Client: The target is a DUF3791 domain-containing protein from Clostridia.

Target sequence: MINEKEMDFVVYCVENLANYINEDSVKVFDLLDENELIEGYILKFYDILHTQGKVWIVEDLVEQLEKSGCDEYVSK

Starting nanobody, numbered sequentially along the chain: QVQLVESGGGLVQAGGSLRLSCAASGFIFGLYINWWYRQAPGKEREWVAAILSGKRFTWYADSVKGRFTISRDNAKNTVYLQMNSLKPEDTAVYYCNVRRITDDFDPYDYWGQGTQVTVSA

Consultant: All the structures and binding effects here are computed predictions, not measurements.

Client: Do F57L and I101V together weaken or strengthen binding to the target?

Consultant: They strengthen predicted binding. In CDR2, the binder's F57 lies against target F29, I38 and E39, while leucine keeps only F29. In CDR3, valine keeps target D8 but gives up V11 and Y12. Nearby, binder R100 gains target E15, and binder D103 trades hydrogen bonds with target N16 and N19 for contact with Y12. Smaller side chains may let the loops settle differently, though the contacts don't clearly explain the gain. This variant becomes the current lead.

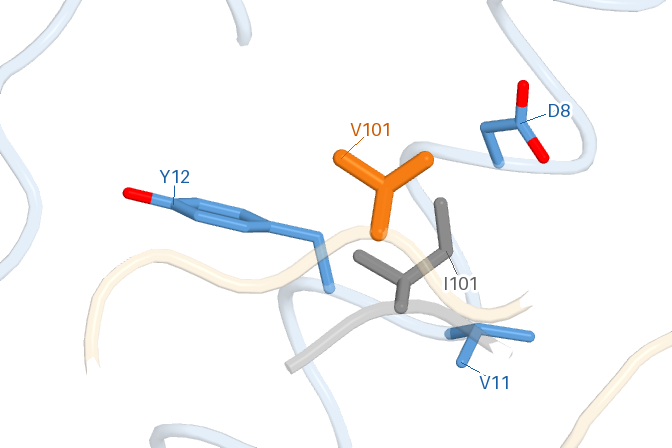
I101V beside target D8, V11 and Y12, with the old side chain gray, the new one orange and target residues blue. In every panel, a dashed line is a polar contact in that particular model; the text follows the consensus of the predictions, so the two can differ.

Client: Could I33V, D103P and F105G weaken the interaction?

Consultant: Yes, they likely weaken it greatly. In the current lead, I33 in CDR1 rests on target M7 and V11, binder D103 hydrogen-bonds to target Y12, and binder F105 grazes target E15 and N16. The variant can't be placed reliably, so its contacts are unknown. Trimming a hydrophobic contact while altering CDR3's backbone flexibility may be too disruptive.

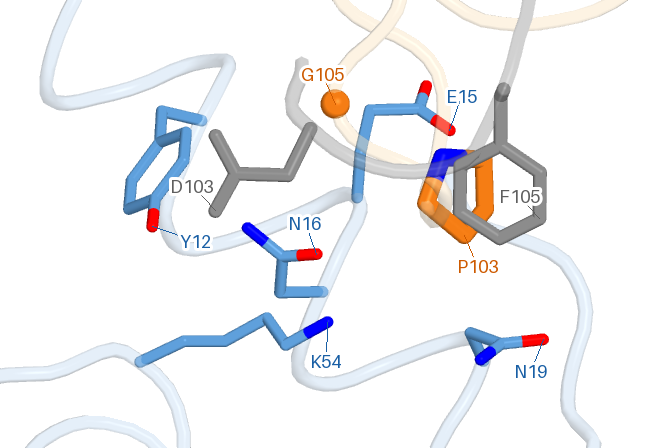
D103P and F105G, laid onto the earlier design's pose, with target Y12, E15, N16, N19 and K54.

Client: Does D103P alone make the binder stickier?

Consultant: No, it is predicted to be less sticky. Proline loses the hydrogen bond to target Y12 and makes a backbone one to N16. Binder V101 and F105 gain packing, but binder L31 and R100 lose contacts with target E15. Proline's rigid ring, with no polar group, may suit this polar stretch poorly.

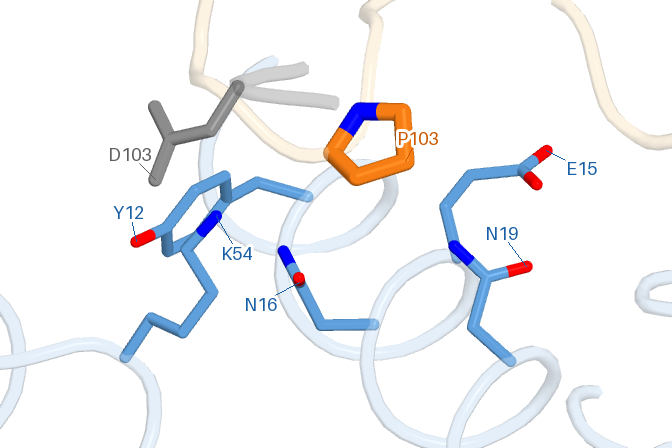
D103P with target Y12, E15, N16, N19 and K54.

Client: How would L52F with D104S change the interaction?

Consultant: It would be expected to weaken it. Phenylalanine in CDR2 keeps target F29 and also reaches V10 and V11. Serine in CDR3 gives up a salt bridge to target K54 for a hydrogen bond to N16 and contact with N19. The lost charge pair may outweigh these additions, or the larger ring may fit awkwardly.

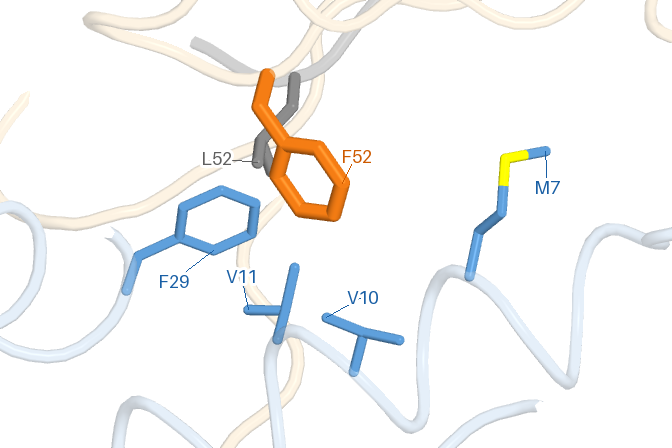
L52F with target M7, V10, V11 and F29.

Client: Explain what G30N, L52M and W59F do to binding.

Consultant: They severely impair predicted binding, and no dependable pose emerges. In the current lead, G30 in CDR1 skims target E15 and S25. In CDR2, L52 meets target F29 and W59 covers target I2 and M7. A smaller ring might cover that hydrophobic patch less well, and losing glycine might strain CDR1, but no swap can be singled out.

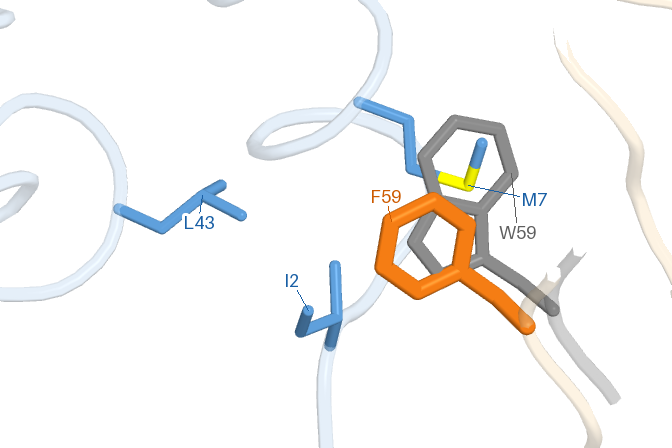
W59F with target I2, M7 and L43.

Client: Does F105E weaken or strengthen binding?

Consultant: It weakens binding in the predictions. This CDR3 phenylalanine only brushes target E15 and N16, and glutamate finds no lasting partner. Such light contact explains little, though extra negative charge may be unwelcome on this acidic target.

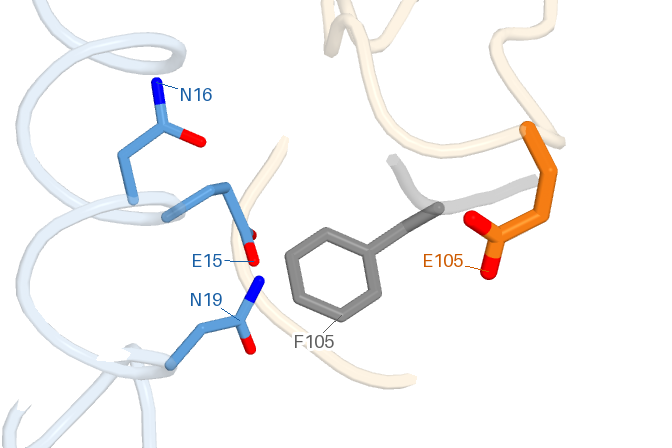
F105E with target E15, N16 and N19.

Client: Could P107K weaken the interaction?

Consultant: Unlikely; it should strengthen it. Proline at this CDR3 position has no stable target contact, whereas lysine lies against target D8 and forms a salt bridge. Pairing a long, positive side chain with that acidic helix plausibly explains the gain. Elsewhere, binder W47, L57 and W59 pick up target N3, E39 and L43 respectively, while some contacts with target I2 and E15 go. P107K joins the current lead.

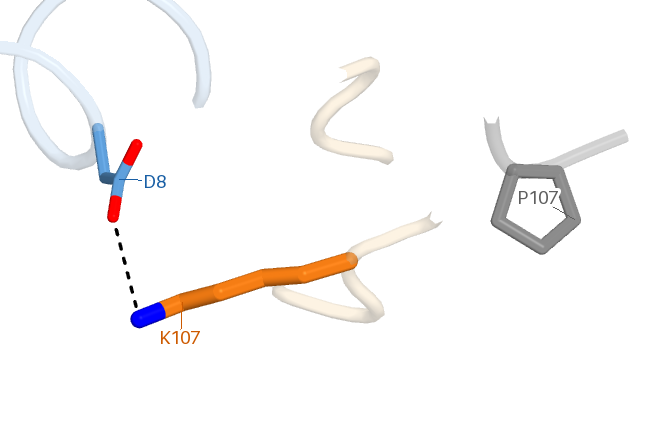
P107K with target D8, the old binder laid onto the new pose.

Client: Does K55G make the binder stickier?

Consultant: No, it should be less sticky. K55 in CDR2 lays its chain against target F29 and pairs its charge with D30; glycine does neither. The binder's neighboring R56 takes over both contacts, but those with target N3, E39 and L43 slip away. The substitute salt bridge may come at the cost of a poorer fit or a floppier loop.

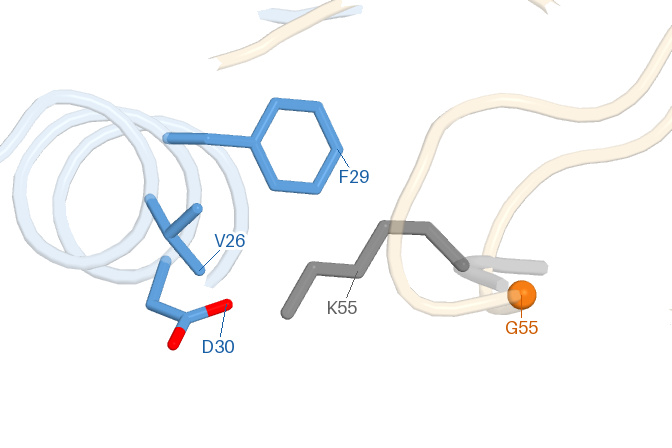
K55G with target V26, F29 and D30.

Client: How would the binder swap G54A change the interaction?

Consultant: It would weaken it, by the predictions. Neither residue at this CDR2 position holds a contact with the target, and binder W59 shifts from target L43 to I2. The contacts don't account for the loss.

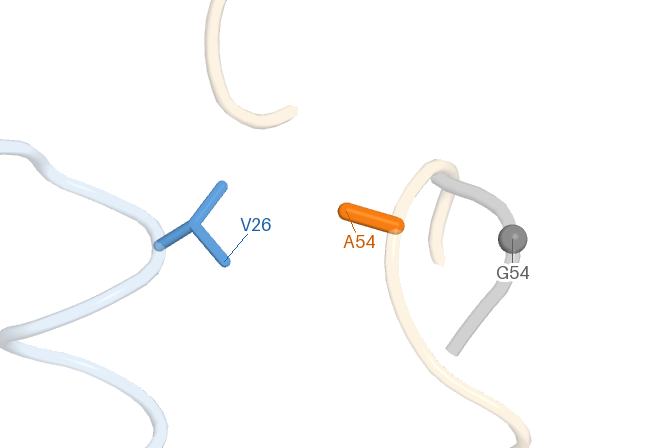
G54A with target V26, the old binder laid onto the new pose.

Client: Explain what L31Y and L57P do to binding.

Consultant: They sharply impair modelled binding. Tyrosine in CDR1 keeps leucine's contacts with target V11, V14 and F29, adding S25 and a backbone hydrogen bond to E15. Proline in CDR2 keeps target F29 but loses M7 and E39, and binder K55 lets go of target F29 and D30. That suggests a distorted CDR2, although the bulkier tyrosine could also contribute.

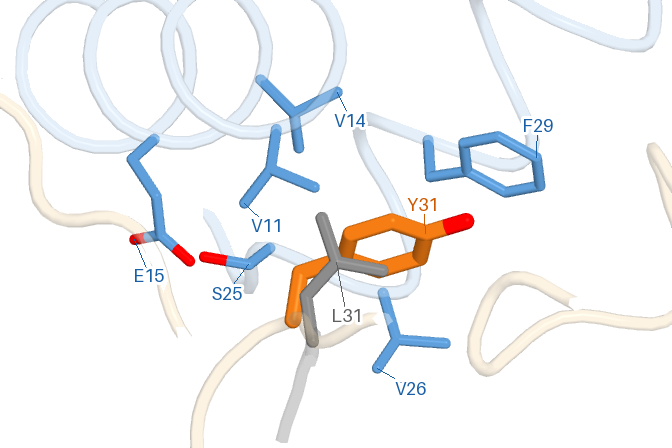
L31Y with target V11, V14, E15, S25, V26 and F29.

Client: Do L57Y, V101R and D103I weaken or strengthen binding?

Consultant: They are predicted to weaken it greatly. Tyrosine gains a hydrogen bond to target E39, but CDR3 loses much of its hold. In the current lead, V101 sits against target D8, V11 and Y12, whereas arginine hardly reaches D8. Binder D103 hydrogen-bonds to target N19 and has backbone bonds with N16 and K54; isoleucine simply rests on Y12. Losing both compact packing and polar bonds probably outweighs anything tyrosine adds.

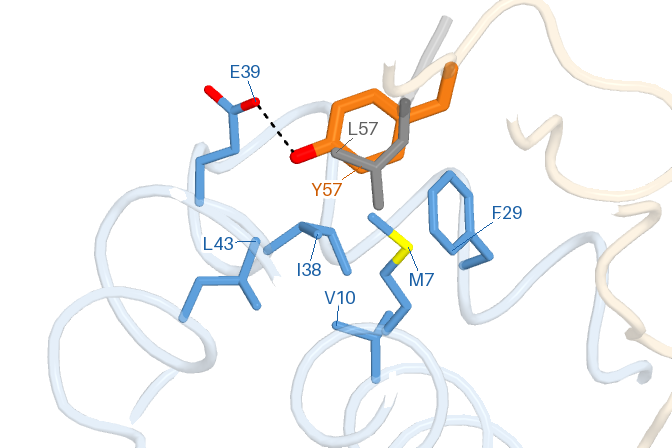
L57Y with target M7, V10, F29, I38, E39 and L43.

Client: Could R56E weaken the interaction?

Consultant: Yes, it likely weakens it. Neither side chain at this CDR2 position has a steady partner, though the binder loses contacts with target N3, F9 and L43 elsewhere. Direct contacts offer no explanation, but reversing the charge near target D33 could introduce repulsion.

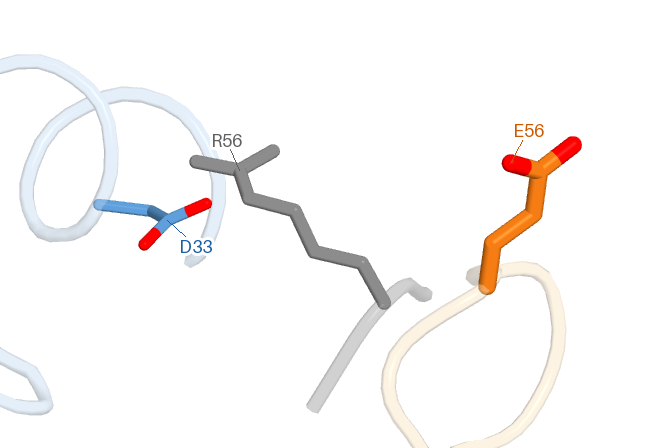
R56E with target D33.

Client: Does F105Y make the binder stickier?

Consultant: No, it is expected to be less sticky. In the current lead, F105 nestles against target D8, F9 and Y12, while tyrosine keeps no consistent contact. Its added hydroxyl may be hard to accommodate there. Since glutamate also fares worse, this position seems to prefer a nonpolar side chain.

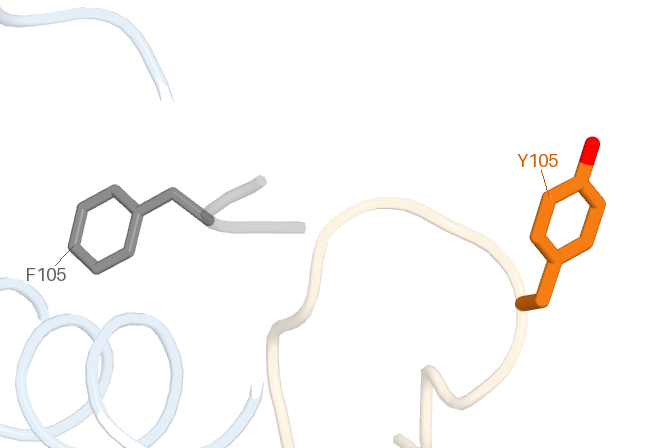
F105Y, the old binder laid onto the new pose, with no target residue close enough to draw.

Client: How would L31Y, R99K and D103K change the interaction?

Consultant: They would likely weaken it drastically, and the variant has no trustworthy pose. In the current lead, L31 fills a hydrophobic patch, R99 in CDR3 forms salt bridges with target E4 and D8, and binder D103 supplies hydrogen bonds. Lysine may not reproduce arginine's broad, forked reach, and at 103 it could repel target K54. Both variants containing L31Y fare badly, but neither isolates it.

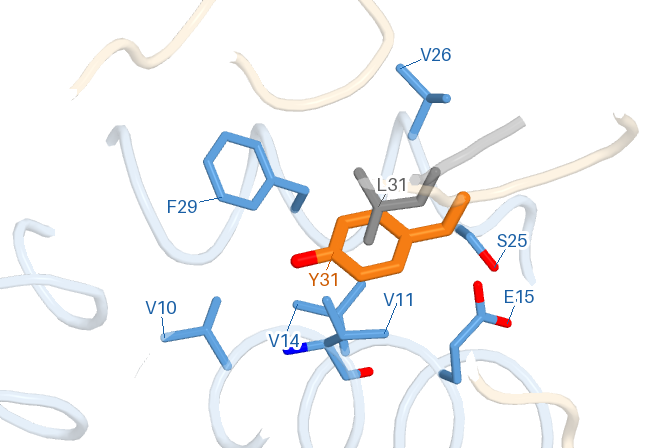
L31Y with target V10, V11, V14, E15, S25, V26 and F29.

Client: Explain what L52V, S53N and G54A do to binding.

Consultant: They enhance predicted binding. Within CDR2, valine keeps target F29, alanine now meets the same ring, and asparagine lightly touches target V26. Binder L31 gains target V26 and backbone hydrogen bonds to E15 and S25, although binder K55 loses target F29 and its salt bridge to D30. G54A alone is unfavorable, so its effect seems to depend on its neighbors; perhaps the smaller valine lets the loop close around F29. All three swaps enter the current lead.

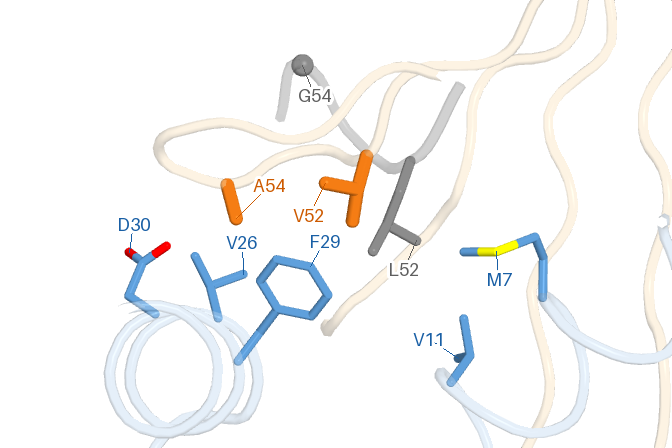
L52V and G54A with target M7, V11, V26, F29 and D30.

Client: Do N53F and D103S weaken or strengthen binding?

Consultant: They weaken computed binding. Phenylalanine, like asparagine, only skims target V26. Serine keeps aspartate's hydrogen bonds to target N16 and N19 but loses the backbone bond to K54. Binder R99 gains a salt bridge to target D8, yet binder A54 loses target F29, and binder L31 loses target E15 and V26. The ring may unsettle nearby packing, or serine may anchor CDR3 less well.

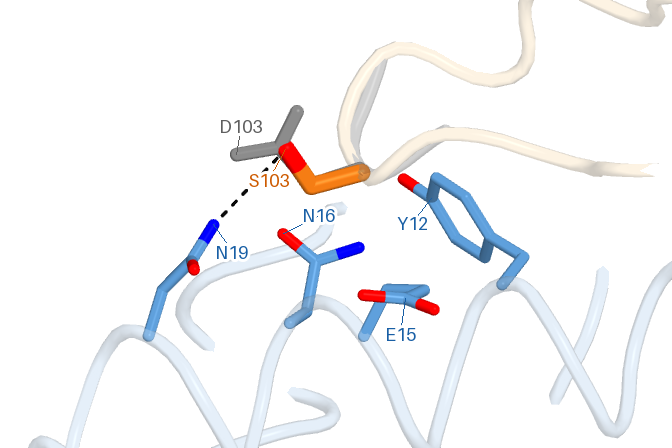
D103S with target Y12, E15, N16 and N19.

Client: Which design comes out best overall?

Consultant: The one carrying L52V, S53N, G54A, F57L, I101V and P107K. It is predicted to bind far better than the start, with a confidently modelled interface.

Its sequence: QVQLVESGGGLVQAGGSLRLSCAASGFIFGLYINWWYRQAPGKEREWVAAIVNAKRLTWYADSVKGRFTISRDNAKNTVYLQMNSLKPEDTAVYYCNVRRVTDDFDKYDYWGQGTQVTVSA

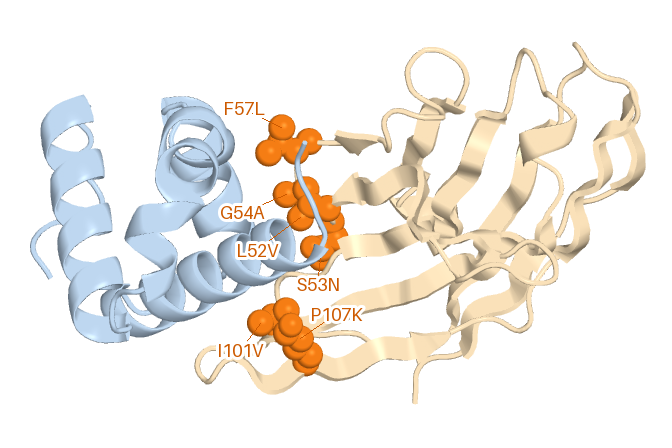
The whole final complex, with the target pale blue, the binder pale orange and side chains that differ from the start as orange spheres.

Client: What does this target want from a binder?

Consultant: The predictions favor hydrophobic packing on its helices, bordered by matching charges. Binder L31 covers target V11, V14, V26 and F29, while binder I33, W35 and W59 gather around target M7. Modest nonpolar side chains at binder 52, 54 and 57 surround target F29, and binder V101 and F105 lie against target D8 and Y12.

Positive side chains suit the acidic patches. In the final design, binder R99 pairs with target E4, which also hydrogen-bonds to framework Y37. Binder K107, K55 and R56 pair with target D8, E34 and D33 respectively. Aspartates are favored at binder 103, for hydrogen bonds around target N16 and N19, and at 104, for a salt bridge to target K54.

The predictions argue against proline at binder 103, glycine at 55, glutamate at 56, and glutamate or tyrosine at 105. Bulkier residues at 31, 52 and 101 look doubtful, though they appear unfavorably only alongside other swaps. Neighboring positions are best judged together, since alanine at binder 54 is disfavored alone but belongs to the favored CDR2 combination.